Tuning a nanobody against a streptococcal replication protein

A phenylalanine sits in a loop of this target, a Streptococcus protein with a role in replication, with a methionine close by and several strands alongside.

The target sequence is: MKAIYKNKEAEVWRIAKDDLNQPSWVSEAFAKNYLYWLDNHLRILIPALYPNWSKDSRNFGYGMYAVGYIGDVIDLTNGKVVSKAKFEKDYRLI

The starting nanobody is: DVQLQASGGGSVQAGGSLRLSCVASQNISDFEAMGWYRQVPGSQRERVALIFETTILYAGSVEGRFTISRDNAKNSIYLQMNNLKPEDSAVYYCRARDRGDYWGQGTQVTVSS

This is the structural model for those sequences.
């Protein structure tokens, strides 16, 4: 889905279980285990956020994971995990 | 010149908890990244938990047990360490990055069985 952030378009997905309308990039990320559900959160591997960051893996690290909760938003365009409250404050769905 | 002061280390039995603090000499909202690293003698420093802008990252070995947080009003980041294991024993360092790269002196954490 699309949103506006700082007057620019962003590709976003609100973290949810059983989202029948999830974007294909989300489905692909789950298939590659870049997104993986744990008991109380979504585990997010760095390649799901930053396709090009890996040149310096020592900073973001082999073996590290981002955390997303239900209602948080993955912003693929800007490489962020955004809380529900901050998304509603700073973004506008289109 | 940025100064980072880490504290809160100590000795605890396995299963216990500790809370580390790192106070910066300037406004922490200016850093693009902050976080915690740890080092066991004879090994390289390893990443434990990072805040990169709005994204929080954890090493797999601490995920679900450790929580990183920040308090801009106190110019501080914290590491809440729960369910500690002997393998968590190390010197813990805080780090901050903007255009520069800054490290605290470290605080010892010792977990006994």
């Amino acid at each position: 889905m699309k949103a506006i952030y700082k007057n620019k378009e962003a590709e976003v997905w609100r973290i949810a279980k059983d989202d029948l309308n999830q974007p294909s990039w989300v489905s692909e990320a789950f298939a590659k285990n870049y997104l993986y559900w744990l008991d109380n959160h979504l585990r997010i591997l760095i390649p799901a956020l930053y396709p090009n960051w890996s040149k310096d893996s020592r900073n973001f690290g082999y073996g590290m994971y981002a955390v997303g909760y239900i209602g948080d938003v993955i912003d693929l365009t800007n490489g962020k995990v955004v809380s529900k409250a901050k998304f509603e404050k700073d973004y506008r769905l289109i | 010149d940025v100064q980072l002061q880490a504290s809160g280390g100590g000795s605890v039995q396995a299963g216990g908890s500790l809370r580390l603090s790192c106070v910066a000499s300037q406004n922490i909202s200016d850093f693009e990244a902050m976080g915690w690293y740890r080092q066991v003698p004879g090994s390289q420093r390893e990443r434990v938990a990072l805040i990169f802008e709005t994204t929080i990252l954890y090493a797999g070995s601490v995920e679900g047990r450790f929580t990183i947080s920040r308090d801009n009003a106190k110019n501080s980041i914290y590491l809440q360490m729960n369910n500690l294991k002997p393998e968590d024993s190390a010197v813990y360092y805080c780090r901050a990055r903007d255009r520069g790269d800054y490290w605290g002196q470290g605080t010892q954490v010792t977990v006994s069985s």

All structures and outcomes here are computed, and none has been checked by experiment. Numbering runs sequentially along each chain, without an antibody scheme.

Initially, the binder's CDR2 residues L50, F52 and L57 cover a patch around target F60 and M64, while its Y58 pairs backbones with target Y65. From the framework, R47 hydrogen-bonds to the target loop and E63 forms a salt bridge with target R43. Each step modifies the best design so far, which I call the reference.

Taken on its own, E53->W in CDR2 appears to disfavor predicted binding. The glutamate has no lasting contact, yet the tryptophan variant cannot be placed reliably, so the contacts offer no explanation. The start remains the reference.

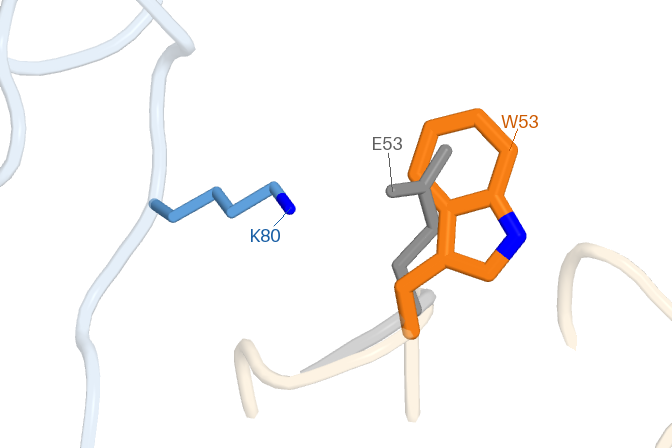
E53->W overlaid on the earlier pose near target K80, with the old side chain gray, the new one orange and target residues blue. These views use one predicted model apiece and draw its polar contacts as dashes; the text goes by what most predictions agree on, which may be fewer bonds.

With L57->I/R97->I, the binder is predicted to grip worse. Binder L57 rests on target I46, M64, Y65 and A66, whereas R97 in CDR3 has no steady partner. Branching nearer the backbone might spoil the leucine's fit, but no dependable pose emerges, and both swaps are dropped.

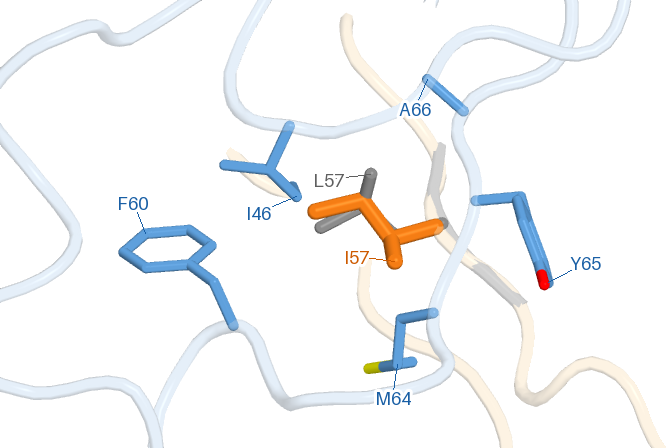
L57->I overlaid on the earlier pose, among target I46, M64, Y65 and A66.

Swapped into the reference, L50->I/F52->V/I56->R greatly boosts predicted binding. The binder shifts: I50 keeps target M64 but leaves F60, and V52 gives up the ring's contacts with target Y50 and F60. Where I56 only grazed the surface, R56 pairs backbones with target V67. Binder E53 also gains a salt bridge to target K80, and binder T54 a hydrogen bond to the backbone of target S83. CDR2 seems better seated against the strands, though no single swap can claim that. All three carry forward.

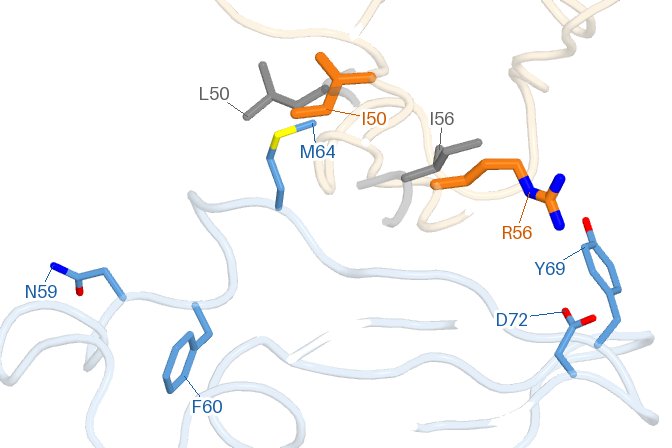
L50->I and I56->R with target F60, M64, Y69 and D72.

Under R56->I/Y58->W/A59->N, modelled binding is far worse. Binder W58 retains the backbone bond to target Y65, and position 59 stays marginal. However, I56 loses the bond to target V67, and the shifted binder's T54 loses its bonds to target V81 and S83. Undoing that strand attachment probably hurts, and the reference stands.

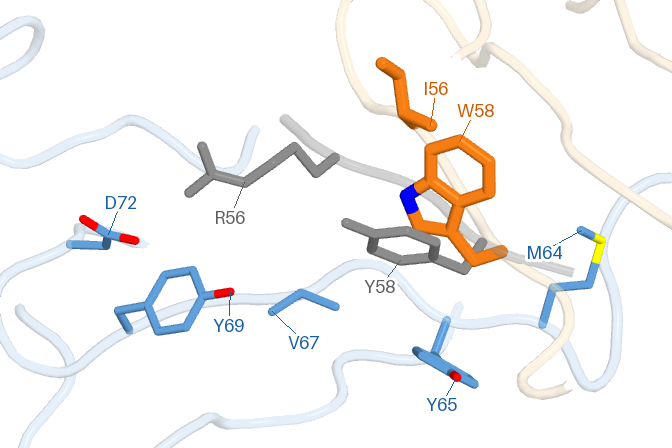
Y58->W and R56->I with target Y65, V67 and Y69.

Engagement by the T54->S/R56->K/L57->V variant wanes sharply in the prediction. Binder S54 holds target V81 and K86 but loses S83, while binder V57 trades target A66 for I46, F60 and Y65. The lysine preserves the charge but loses the backbone bond to target V67, hinting that charge is not enough. Nothing is kept.

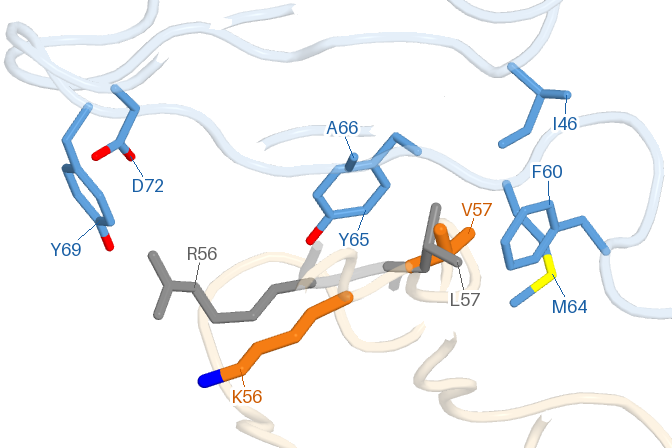
L57->V and R56->K with target I46, F60, M64 and Y69.

The interaction made by T54->I/A59->L loses much of its predicted strength, with no trustworthy pose. Binder A59 only brushes the target, but T54 hydrogen-bonds to the backbone of target V81 and S83. Isoleucine lacks threonine's hydroxyl, a plausible cause. Both swaps are discarded.

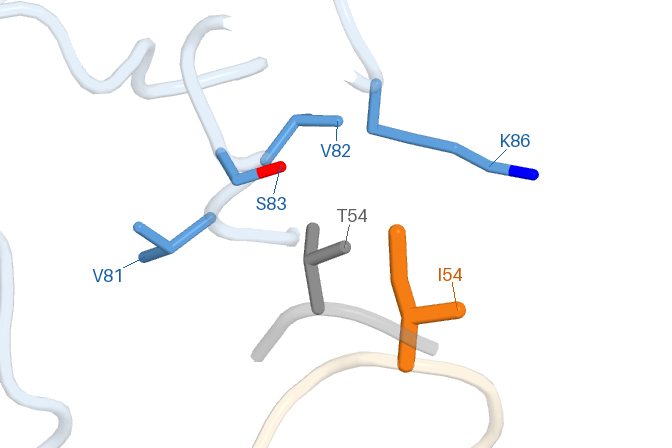
T54->I beside target V81, S83 and K86.

Taken as a pair, Y58->L/R97->Y appears to favor predicted binding. Binder L58 keeps the backbone bond to target Y65 and the packing on V67, so the ring looks dispensable. In CDR3, the previously idle position 97 now lays a tyrosine against target W53, a reasonable aromatic match, and binder E63 settles against target H41. Either swap could be responsible, and both join the reference.

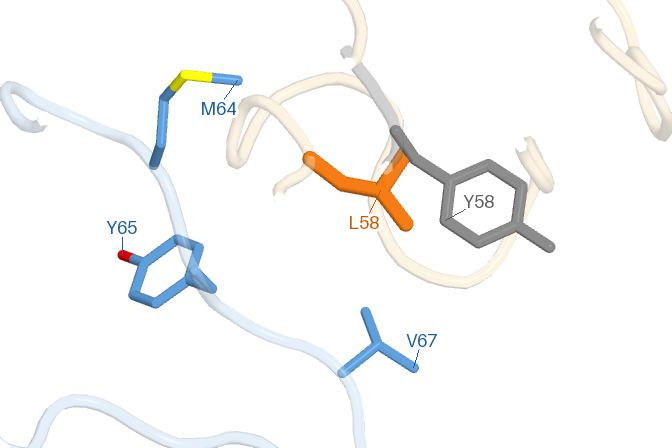
Y58->L beside target M64, Y65 and V67.

With I50->L/T55->I/L57->R, the binder is expected to grip far worse, and its placement becomes uncertain. In the reference, I50 touches target F60 and M64, T55 hydrogen-bonds to target V81, and L57 lies on target Y50, M64 and A66. Removing a hydroxyl or pushing a charge into that greasy patch could each be costly. The reference stays.

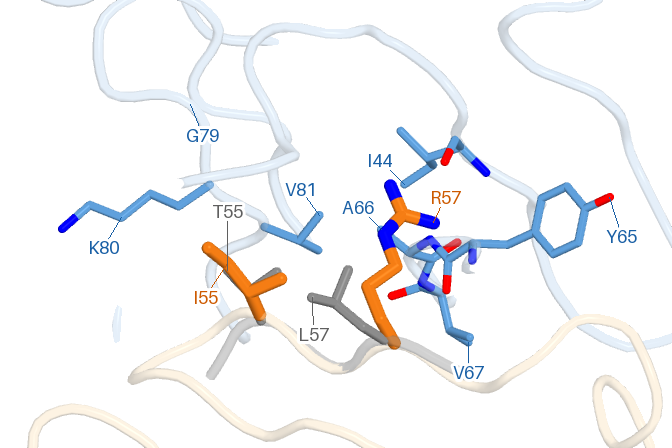
L57->R and T55->I overlaid on the earlier pose, near target A66, V67 and V81.

Introduced into the reference, T55->D/L57->G severely impairs predicted binding and is dropped. No reliable pose is available to inspect. Presumably aspartate is a poor substitute for threonine against the backbone of target V81, while glycine strips away the packing on target M64 and A66 and loosens CDR2.

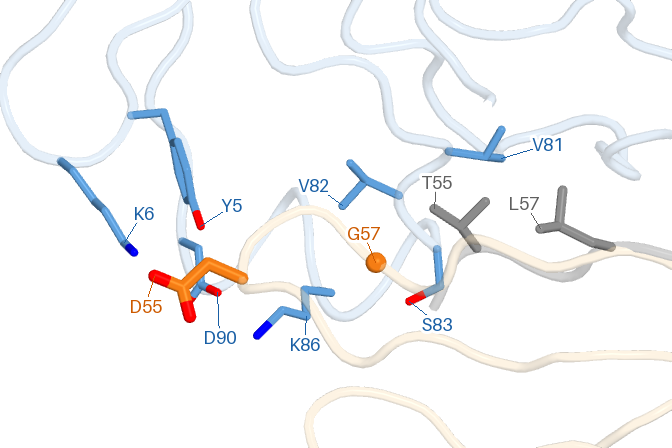
T55->D and L57->G overlaid on the earlier pose, with target V81, S83 and K86.

Under R56->F, computed binding is far worse. The backbone bond to target V67 survives, but the arginine's contact with target Y69 disappears. This lone swap shows that the side chain matters in the model, perhaps because a long, positive group suits that tyrosine's surroundings. Arginine stays.

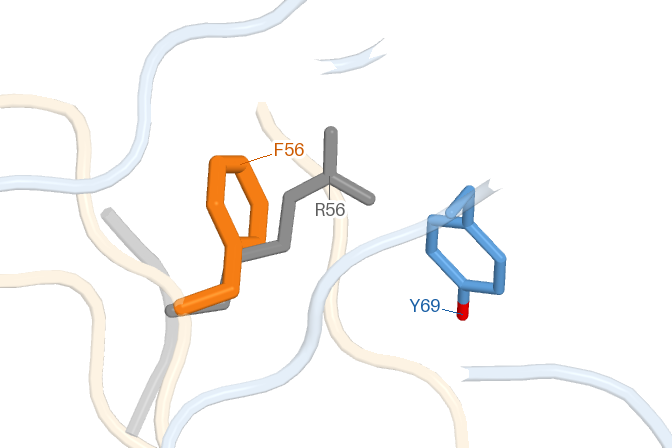
R56->F beside target Y69.

Predicted engagement by the T54->S/T55->S/L58->Y variant falls steeply. Binder Y58 makes the same contacts as leucine. The binder's S54, however, loses its hydrogen bonds, its S55 keeps a bond to target V81 without the packing or backbone pairing, and its R56 lets go of target V67. The threonine methyls may help hold this turn in shape. The reference is unchanged.

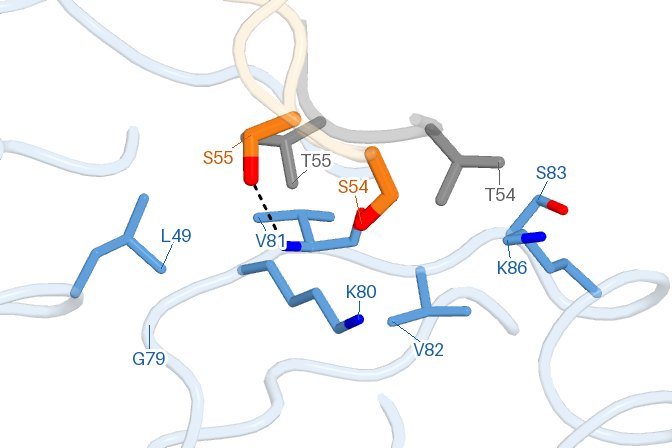
T55->S and T54->S with target K80, V81, S83 and K86.

The interaction made by T55->V/Y97->D is modelled as much weaker, without a credible pose. Valine mimics threonine's shape but has no hydroxyl to offer target V81, and aspartate replaces the ring lying on target W53 with a charge. The effects cannot be separated, and neither swap is retained.

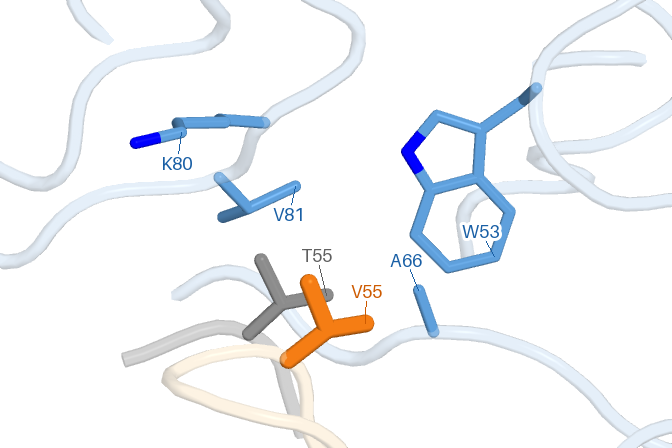
T55->V among target W53, A66, K80 and V81.

Taken on its own, L58->V appears to favor predicted binding and becomes the reference. Both residues pair backbones with target Y65 and lean on V67, so the contacts do not explain the gain. Valine's preference for strand geometry is one possibility.

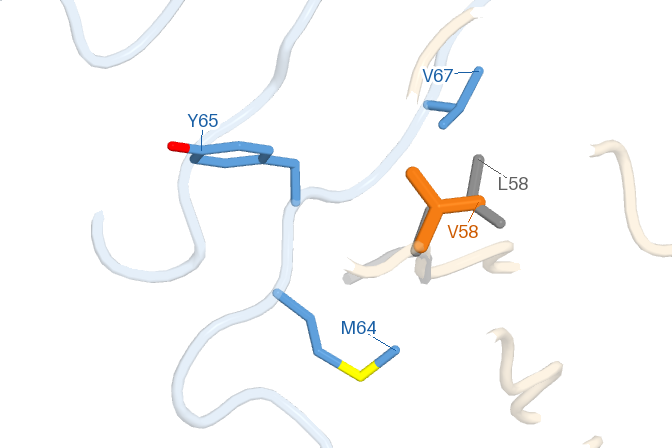
L58->V beside target M64, Y65 and V67.

With R56->S, the binder is predicted to grip worse. The backbone bond to target V67 goes and the pose moves. Framework Y37 and R47 gain contacts with the target loop, but binder E53 loses target K80 and binder T54 loses its hold on target V81 and K86. Arginine, which is retained, seems to help position the surrounding CDR2.

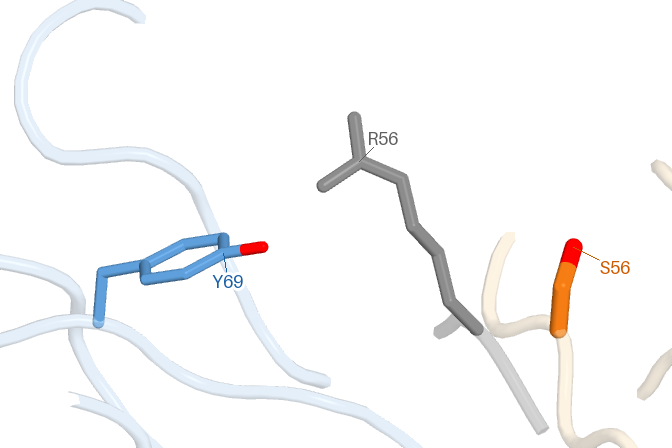
R56->S beside target Y69.

Swapped into the reference, I50->L/V58->Y impairs modelled binding and is set aside. Binder L50 still touches target F60 and M64, and binder Y58 still meets target Y65 and V67. Elsewhere, binder R95 gains target F60 while binder E63 leaves target L38. These small changes give no clear cause.

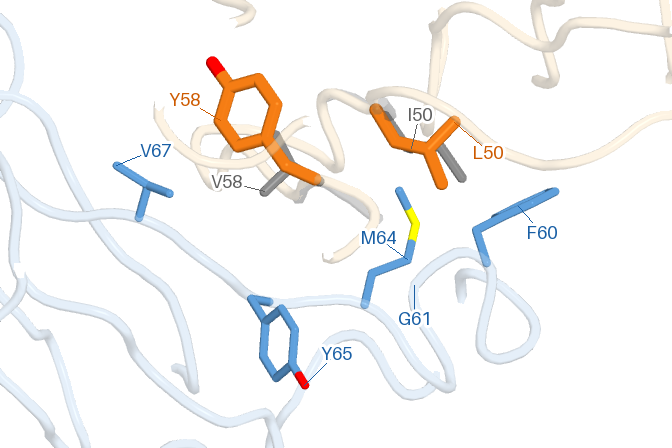
V58->Y and I50->L with target F60, M64, Y65 and V67.

Under T55->S/R56->E/V58->I, expected binding is far worse. The swapped positions keep their hydrogen bonds to the target backbone, although serine packs against target W53 instead of V81. Binder E53 loses its salt bridge to target K80, and binder R47 its bond to target Y62. The charge reversal is a suspect, but it is not isolated. None carries forward.

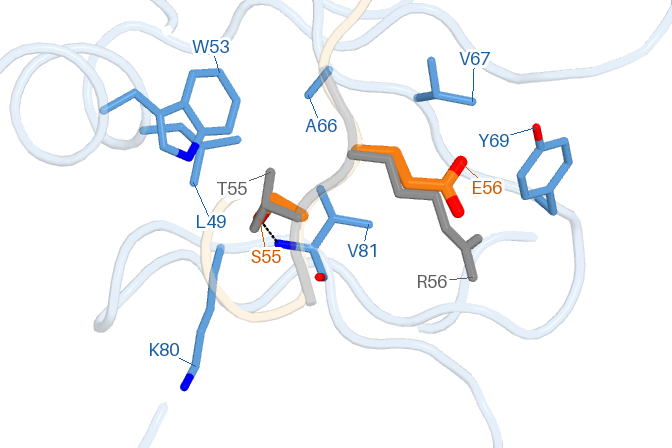
T55->S and R56->E with target W53, V67, Y69, K80 and V81.

Engagement by the T54->F variant wanes in the prediction. The ring still rests on target K86, but the hydrogen bond to the backbone of target V81 is gone. That suggests packing cannot replace the hydroxyl, and threonine stays.

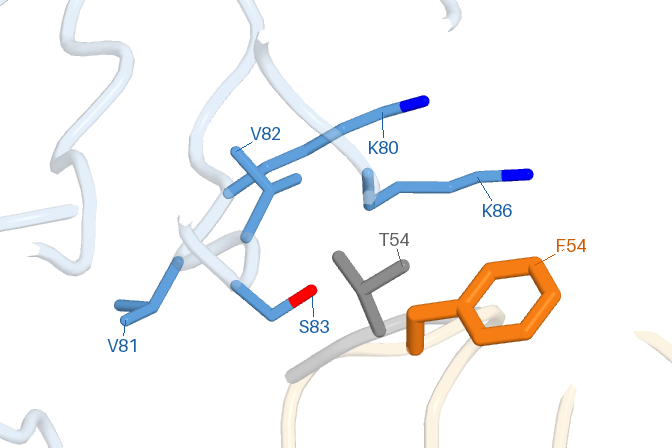
T54->F beside target V81, S83 and K86.

The best design overall carries L50->I/F52->V/I56->R/Y58->V/R97->Y. Its modelled interface is confident, and it is predicted to bind far better than the start.

Its sequence is: DVQLQASGGGSVQAGGSLRLSCVASQNISDFEAMGWYRQVPGSQRERVAIIVETTRLVAGSVEGRFTISRDNAKNSIYLQMNNLKPEDSAVYYCRAYDRGDYWGQGTQVTVSS

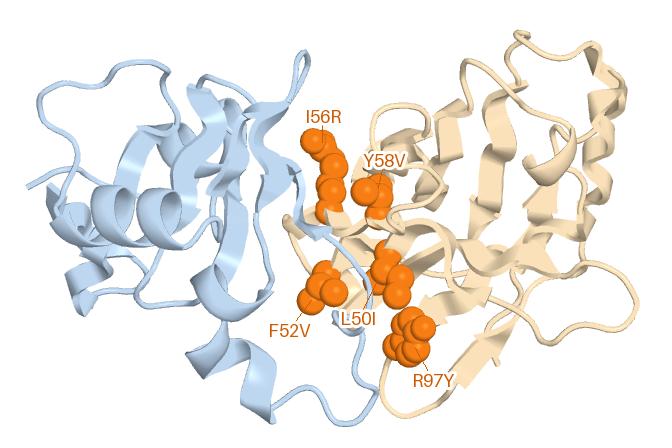
The whole final complex, with the target pale blue, the binder pale orange and side chains that differ from the start as orange spheres.

What the predictions favor is a CDR2 fastened to the target's strand backbones. That means threonines at binder 54 and 55 to hydrogen-bond with target V81, arginine at binder 56 pairing with target V67, and a compact valine at binder 58 pairing with target Y65. Side chains matter even where the bond runs between backbones.

Around that core, the favored design covers target F60, M64 and W53 with aliphatic residues at binder 50, 52 and 57 and a tyrosine at 97, although none of these was varied alone. Binder E53 and E63 supply negative charges for target K80 and R43, and framework R47 holds the target loop's backbone.

The predictions disfavor tryptophan at binder 53, phenylalanine at 54, and phenylalanine or serine at 56. On the less direct evidence of combined swaps, they also argue against trimming the threonines to serine, removing the hydroxyl at 55, or replacing the leucine at 57.